# Reshaping a minibinder against a glycosyltransferase

We start with a 79-residue minibinder that lays its third and fourth helices against a glycosyltransferase.

The target: MAEKELSMVISAFNEEKNVENLFKKLINALNKLGINWEIVFINNHSTDMTGELAEHISRRDKRIHLIQRYNRENKDLGSSLREGFKNCTGKYIIIMDADLSHDPEEIKDIFIHRHDADIIIGSRFTKGGKSDMPVTRVIISKTYNFLVNLILDAKVNDITTGFKLYKRNVIDSLKLVNNGFGIHVEILLKAVHKGYTTKEIPIYYRTRTEGKSKLSYARQFKRYAEPVLEMIKIKLGLSED

The starting design: DDDDDDEYEEELEEMENEEDGKELLQRLIRRLRRRLENGGDDDEETRRDLRILERLEKTGNYDSFRRFLELLRRRRREQ

This is the structural model for those sequences.
């Protein structure tokens, strides 16, 4: 197959109610770009019909590449994304969540800036960015970003967002080990450490269930700390790049 | 071939009239297991369907059973 300009990488767990609408909106948005694109969709150990619905769709569109993860020991997000990256052929990679918290129409806003930096971040917290998250989650997220910037001088307002564009060579140059949600932080911090440039573009983050994710975020806090601790060790000369 | 087209339609009708699909799912699983014991023209498709249904049962995803049946109906119409 011819090399693609853009690979979308999307990992999903139990999204049977969203997957058909997600693909409809994604395909429409990507077609408007007028480029050669692909979608790498990872069904990550879903227990509902996510995998079967995605399979039905992928059989009808050759641009959609489905990875069915049912027999993997590691079921976490980071391991699924790393498998997805190995299956990308695009010059650029955009990661996006499967729950439509980001509007696929905003892909264009990130993509048109692809030449401005090595990493384009769809940021909730840069000027013009918006979020439907509860105020408490916003405060927690901004506090985390402030502390990471203070310790590691990352100069990025929204470190934890999954909605980012990377040049594929950035991903290829990194040794990625995080298995969980910390993968997003790991990629960004390791890339900045290697001297890759970043640019933030304002986006609007929508949540379908307000108040729900405070508990989920707290359970993932330890995993968000891991890539920061790893980067601190690297900067202190206690660990290998 | 006509039997294949109508295979799951009875279950869909019962689910439209029932609030809990657990018994229907378990009956379908038992029916497919018996089909595999007796042999059939498409044992691999039956094994695939059985794996899906057993996953839904094991995880308690009975609401998803309707989606399974609707997906099968949709695929047959598109073939």
């Amino acid at each position: 197959m011819a090399e693609k300009e853009l690979s979308m990488v999307i990992s999903a767990f139990n999204e049977e109610k969203n997957v058909e609408n997600l693909f409809k909106k994604l395909i429409n948005a990507l077609n408007k770009l007028g480029i050669n694109w692909e979608i790498v969709f990872i069904n990550n150990h879903s227990t509902d019909m996510t995998g079967e619905l995605a399979e039905h769709i992928s059989r009808r569109d050759k641009r959609i590449h489905l990875i069915q993860r049912y027999n993997r020991e590691n079921k976490d997000l980071g391991s699924s994304l790393r498998e997805g990256f190995k299956n990308c052929t695009g010059k650029y990679i955009i990661i996006m969540d499967a729950d439509l918290s980001h509007d696929p129409e905003e892909i264009k806003d990130i993509f048109i800036h692809r030449h401005d930096a090595d990493i384009i971040i769809g940021s909730r917290f840069t000027k013009g960015g918006k979020s439907d998250m509860p105020v408490t989650r916003v405060i927690i997220s901004k506090t985390y970003n402030f502390l990471v910037n203070l310790i590691l001088d990352a100069k990025v307002n929204d470190i934890t967002t999954g909605f980012k564009l990377y040049k594929r060579n950035v991903i290829d140059s990194l040794k990625l080990v995080n298995n969980g949600f910390g993968i997003h932080v790991e990629i960004l911090l390791k890339a900045v450490h290697k001297g890759y440039t970043t640019k933030e573009i304002p986006i609007y983050y929508r949540t379908r269930t307000e108040g729900k994710s405070k508990l989920s975020y707290a359970r993932q806090f330890k995993r968000y700390a891991e890539p920061v601790l790893e980067m601190i060790k690297i900067k202190l000369g206690l660990s290998e790049d | 071939d006509d039997d294949d087209d109508d295979e799951y339609e009875e279950e869909l009708e019962e689910m439209e009239n029932e609030e809990d699909g657990k018994e229907l799912l378990q009956r379908l699983i038992r029916r497919l297991r018996r089909r595999l014991e007796n042999g059939g023209d498409d044992d691999e498709e039956t094994r695939r369907d059985l794996r899906i249904l057993e996953r839904l049962e094991k995880t308690g995803n009975y609401d998803s059973f309707r989606r399974f049946l609707e997906l099968l109906r949709r695929r047959r119409r598109e073939q």

The binder's R55, L56, T59 and N61 gather around the target's T47–M49 loop. Helix 4 runs past target E16 and E20 and along the helix carrying L53, H56 and R60.

Every structure and binding outcome here is computed, and none is measured. Each design makes swaps in the binder and is compared with the baseline, the best design so far.

## E to T at position 70

If the binder is given this swap, it will likely bind the target worse. E70, on helix 4, has no steady target contact, yet with threonine the model finds no reliable pose. The contacts don't explain it, though threonine's modest taste for helices may matter.

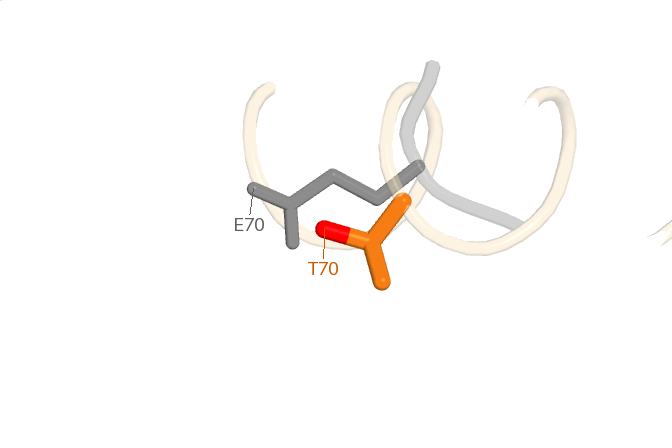
E to T at position 70, with the old side chain gray and the new one orange; target residues, blue in these close-ups, are too distant to appear. Each close-up shows one of several predicted models, with close polar atoms joined by dashes; the text goes by what most predictions agree on, which may be fewer bonds.

## I to V at position 52, S to H at 64, L to Y at 71, R to E at 74

This set is worth a look, because it sharply impairs predicted binding. It alters I52's packing on target M49 and E52, S64's hydrogen bond to target E16, and L71's seat against target L53 and H56. It also puts an acid where R74 pairs with target E20. No dependable pose emerges, and we can't single out a cause.

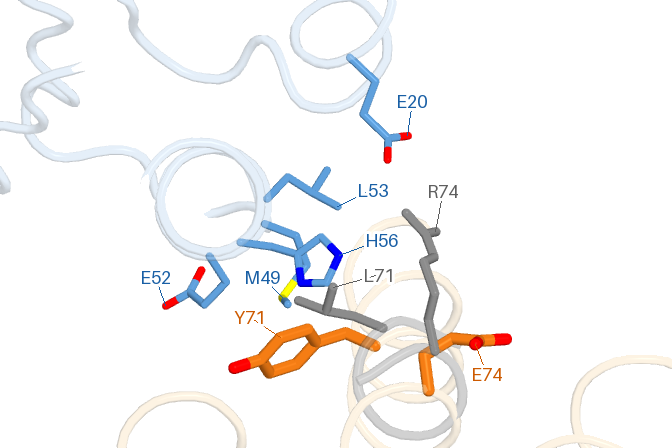
L to Y at 71 and R to E at 74, overlaid on the baseline pose near target E20, L53 and H56.

## L to A at position 56

Predicted binding under this swap is severely impaired. L56, on helix 3, rests against target D48 and M49. Alanine is probably too short to cover that surface, and the binder's placement becomes uncertain.

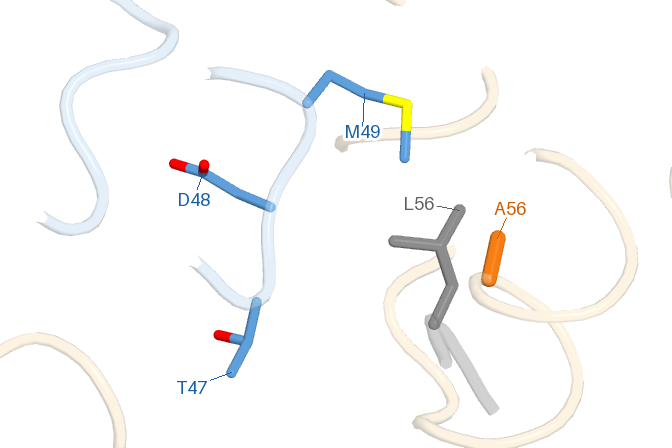
L to A at 56, beside target T47, D48 and M49.

## R to Y at position 55

Per the model, this swap probably does great harm to recognition of the target. R55 hydrogen-bonds to the target's D48 backbone, forms a salt bridge with its E52 and leans on its Y70. Tyrosine lacks arginine's charge and flexible reach, which may be why no convincing complex forms.

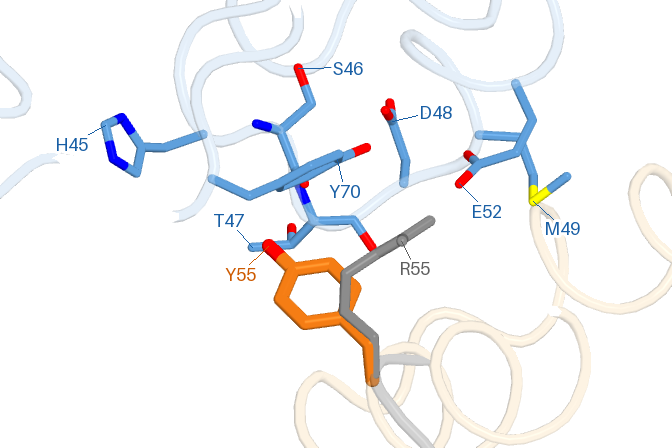
R to Y at 55, overlaid on the baseline pose near target D48, E52 and Y70.

## S to P at position 64

Give the binder this swap and it will likely bind far worse. Proline removes the hydroxyl that bonds to target E16, and may also distort helix 4. Either could account for the lack of a settled pose.

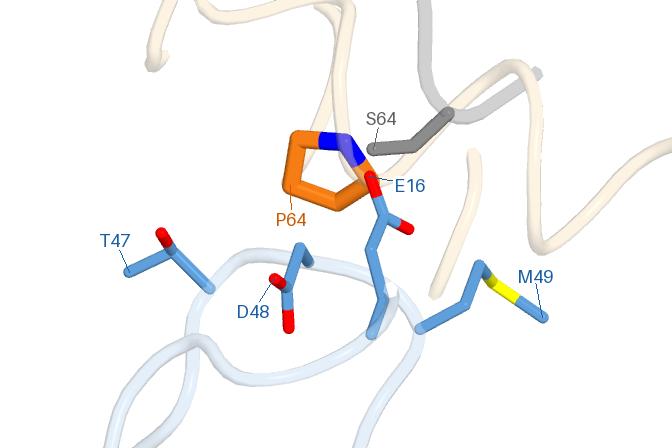
S to P at 64, overlaid on the baseline pose near target E16 and M49.

## F to Q at position 68

This one deserves a look, because it greatly weakens predicted binding. F68, on helix 4, lies against target M49, and aromatic rings make good partners for methionine. Polar glutamine is presumably a poor substitute, and the model can't place the binder securely.

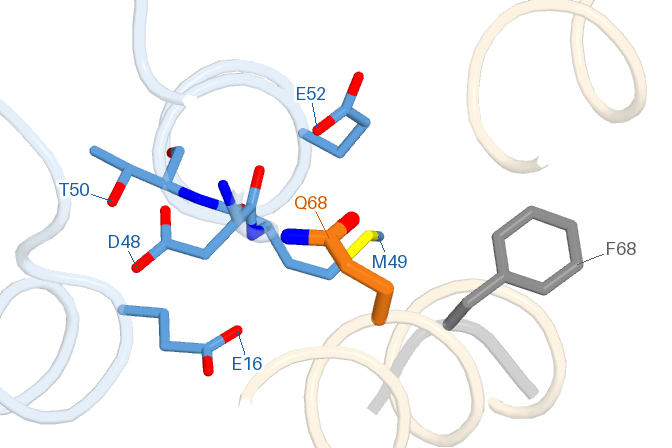
F to Q at 68, overlaid on the baseline pose near target M49.

## R to V at position 55, S to G at 64, R to H at 67, L to W at 71

Modelled binding under these swaps is much poorer, with no trustworthy pose. The side chains that hold target E52 and E16 through salt bridges and hydrogen bonds are gone, while a bulky ring replaces the leucine against target L53. Any of these could contribute.

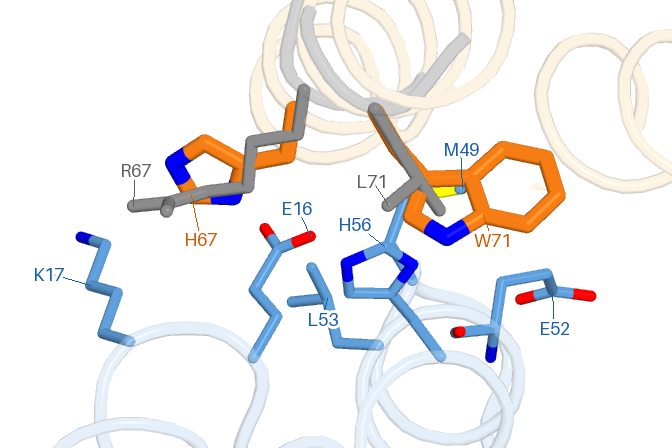
R to H at 67 and L to W at 71, overlaid on the baseline pose near target E16, L53 and H56.

## R to M at position 74

Per the model, this swap probably enhances recognition of the target. Notice that it gives up a salt bridge: R74, on helix 4, pairs with target E20, which methionine only grazes. But the binder's R67 shifts from target E16 to E20, and its R55 gains a hydrogen bond to the target's T47 backbone. The benefit may come from that resettling. M74 joins the baseline.

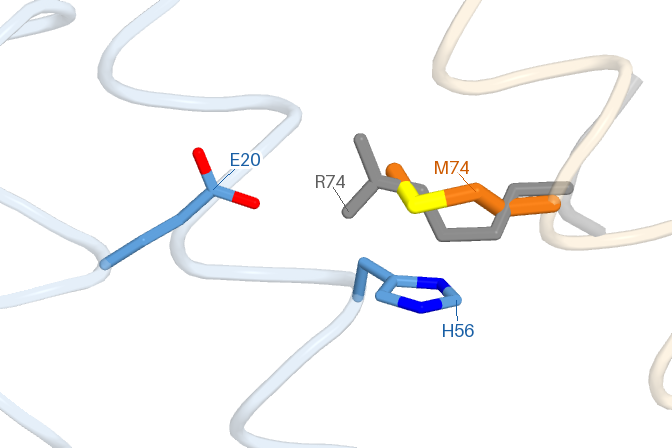
R to M at 74, beside target E20 and H56.

## R to T at position 55, N to T at 61, S to P at 64, E to R at 78

If the binder is given these swaps, it will likely bind much worse. They replace R55 and N61, which both hydrogen-bond to target T47, and repeat the proline that is costly alone. They also turn E78's attraction to target R60 into possible repulsion. No clear pose survives the combination.

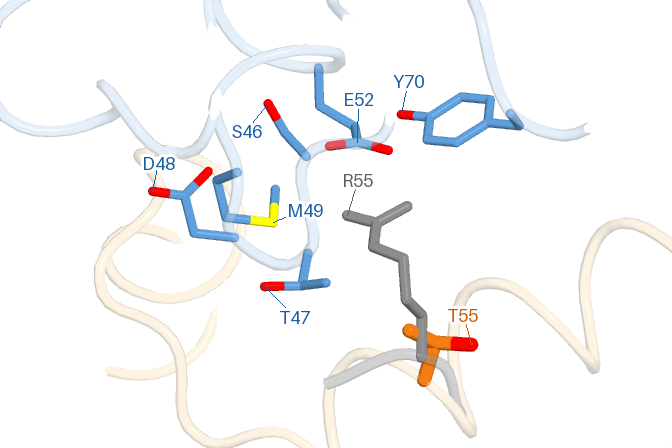
R to T at 55, overlaid on the baseline pose near target T47, D48 and E52.

## I to L at position 52

This small swap is worth a look, because predicted binding falls steeply. I52, on helix 3, nestles against target M49 and E52. Leucine is the same size but branches farther out, and it leaves the pose unresolved. I infer that shape matters here more than greasiness.

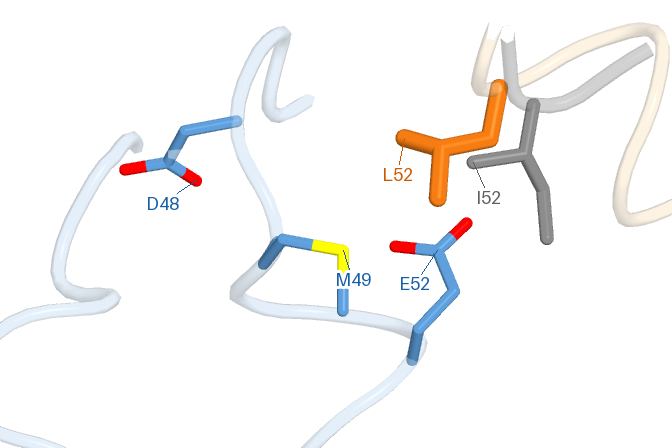
I to L at 52, beside target D48, M49 and E52.

## M to L at position 15, R to K at 33, I to A at 52, R to Y at 67

Predicted binding under these swaps is improved. Positions 15 and 33 make no steady target contact before or after. The binder's A52 keeps touching target E52 but lets go of M49.

At 67, the salt bridge to target E20 goes, and tyrosine spreads across target E16 and K17 while keeping M49 and L53. A broad ring plausibly suits this partly nonpolar patch, though no swap is isolated. The binder's M74 now packs on target H56, and its E70 sits near the like-charged target E20. All four swaps carry forward.

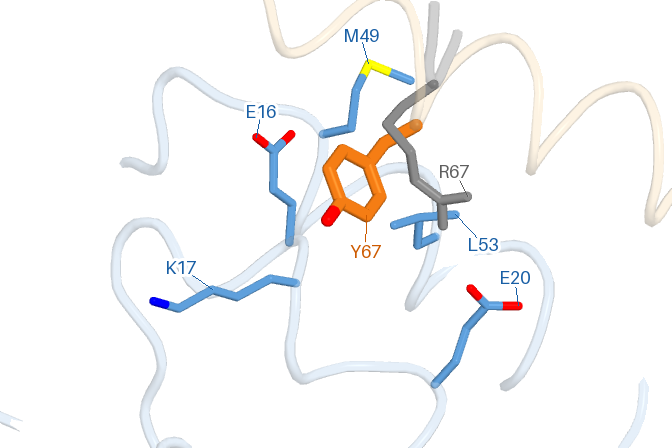
R to Y at 67, among target E16, K17, E20, M49 and L53.

## L to T at position 32, R to K at 48, R to A at 51, E to A at 78

Per the model, these swaps probably strengthen recognition. Positions 32 and 51 have no steady target contact either way. R48 sits near the target's positive R59, whereas K48 just brushes target E55, so some repulsion may be relieved. At 78, alanine gives up a hydrogen bond to target H56 and a salt bridge to R60, but still rests on R60. We can't divide the credit, and the whole set enters the baseline.

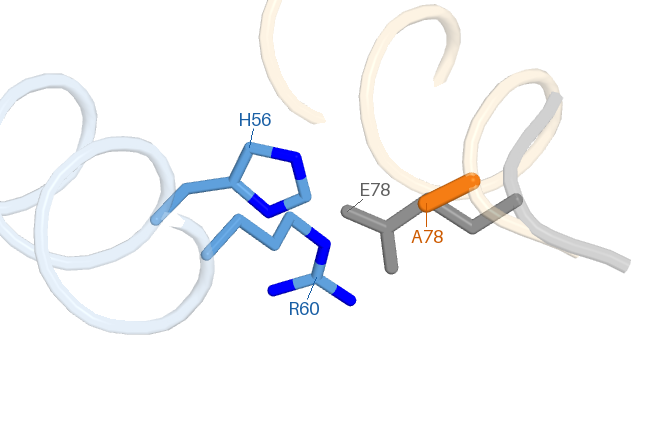
E to A at 78, beside target H56 and R60.

## A to K at position 52, N to W at 61, E to H at 70, A to D at 78

With these swaps, the binder will likely bind far worse. Lysine could crowd the contact with target E52, and tryptophan can't reproduce the loop residue N61's hydrogen bonds to target T47. Removing an acid near target E20 and adding one near R60 sound helpful, yet no reliable pose results.

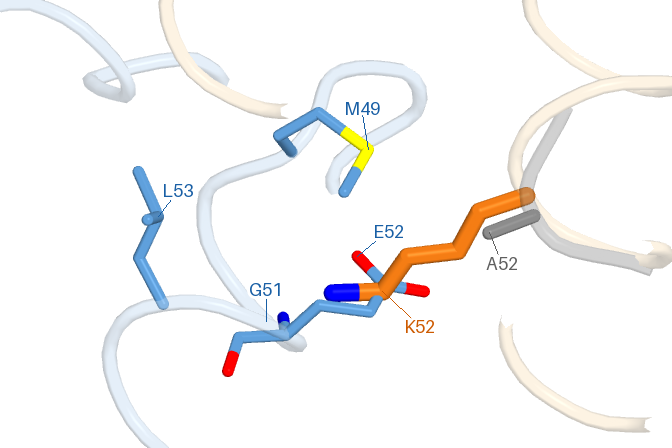
A to K at 52, overlaid on the baseline pose near target M49, E52 and L53.

## E to D at position 45, E to K at 70, L to I at 71, M to R at 74

This set merits a look, because it greatly impairs predicted binding despite new salt bridges. The binder's D45 pairs with target R59, and its K70 and R74 pair with target E20. Meanwhile, position 71 trades target H56 for E52, position 74 loses target I57, and R75 and A78 lift off target H56 and R60. Exposed charge pairs may not repay that lost packing.

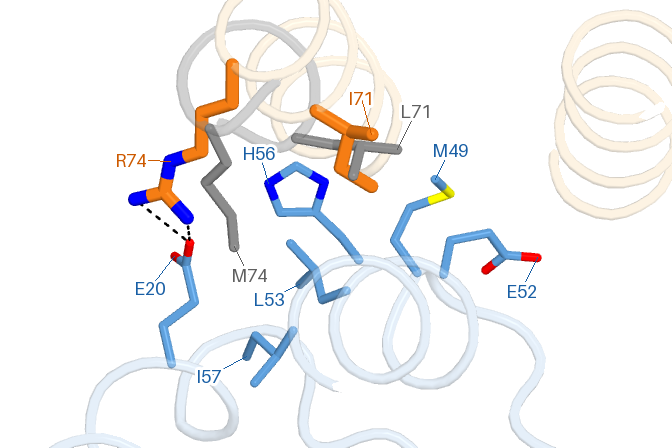
L to I at 71 and M to R at 74, near target E20, L53, H56 and I57.

## R to K at position 55, L to F at 56, S to T at 64, Y to R at 67

Computed binding under these swaps is badly impaired, and the pose is uncertain. Lysine keeps the charge but may not match R55's bonds to the target's T47 and D48 backbone. The other swaps add bulk beside target M49 and E16 and remove Y67's ring, so the blame can't be assigned.

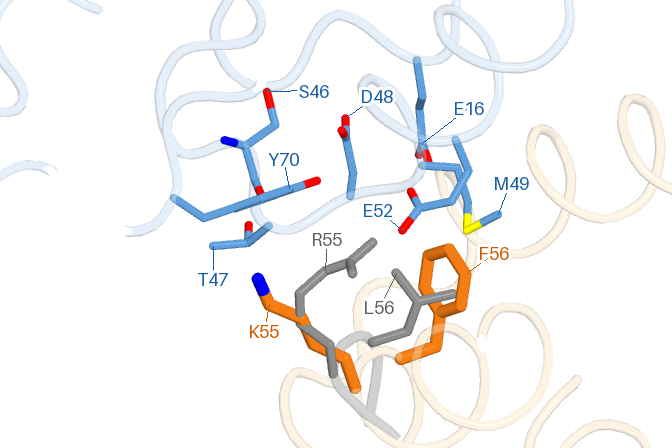
R to K at 55 and L to F at 56, overlaid on the baseline pose near target T47, D48, M49 and E52.

## T to L at position 59

Per the model, this swap probably damages recognition severely. T59, on helix 3, sits against target T47. Leucine is larger and has no hydroxyl, and it yields no stable placement, perhaps because this polar corner needs threonine's compact shape.

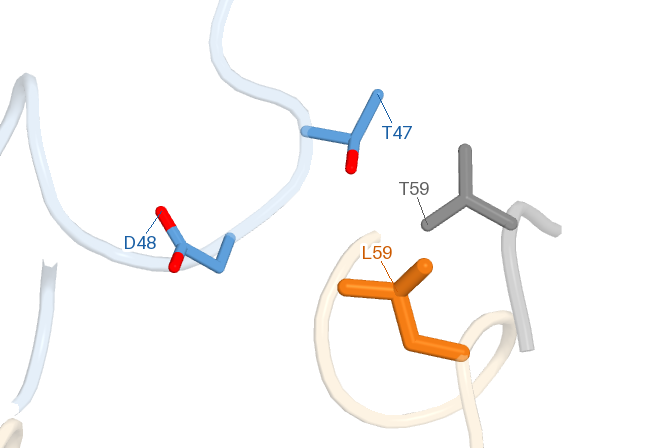
T to L at 59, overlaid on the baseline pose near target T47 and D48.

## A to I at position 52, T to N at 59, F to I at 68, L to V at 71

If the binder is given these swaps, it will likely bind far worse. Together they reshape the packing on target E52, T47, M49, L53 and H56, and no convincing pose remains. Isoleucine at 52 is tolerated in the starting design, so we shouldn't assume it is the cause.

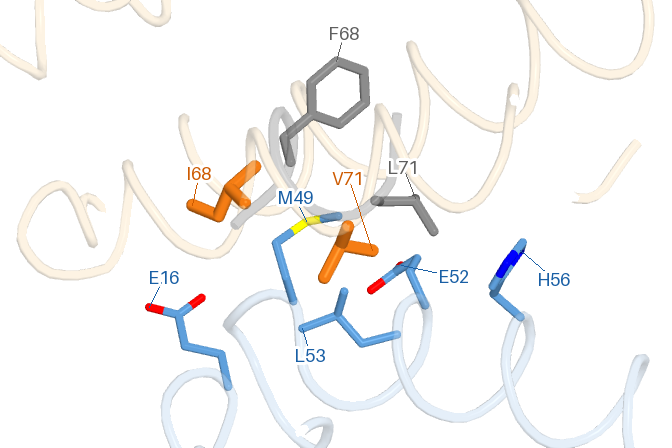
L to V at 71 and F to I at 68, overlaid on the baseline pose near target M49, L53 and H56.

## What this target wants

The best design carries L15, T32, K33, K48, A51, A52, Y67, M74 and A78. It is predicted to bind far better than the start, with a confidently modelled interface.

The final design: DDDDDDEYEEELEELENEEDGKELLQRLIRRTKRRLENGGDDDEETRKDLAALERLEKTGNYDSFRYFLELLRMRRRAQ

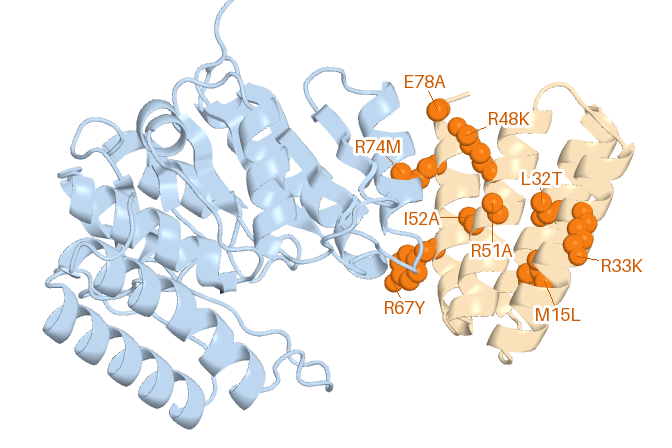
The whole final complex, target pale blue and binder pale orange, with side chains that differ from the start as orange spheres.

The predictions favor a close grip on the target's T47–M49 loop. The binder supplies arginine at 55 for the backbone and target E52, compact threonine at 59, hydrogen-bonding asparagine at 61, and nonpolar L56 and F68 over target M49. Its S64 offers a small hydrogen-bond donor to target E16.

Along helix 4, they favor uncharged packing: Y67 across target E16, K17, M49 and L53, L71 on L53 and H56, and M74 on H56 and I57. The binder's R77 pairs with target E20. Alanines at 52 and 78 fit, though they and Y67 are supported only in combination.

The predictions argue against leucine at 52 or 59, tyrosine at 55, alanine at 56, proline at 64, glutamine at 68 and threonine at 70. They also caution against adding salt bridges at the expense of packing.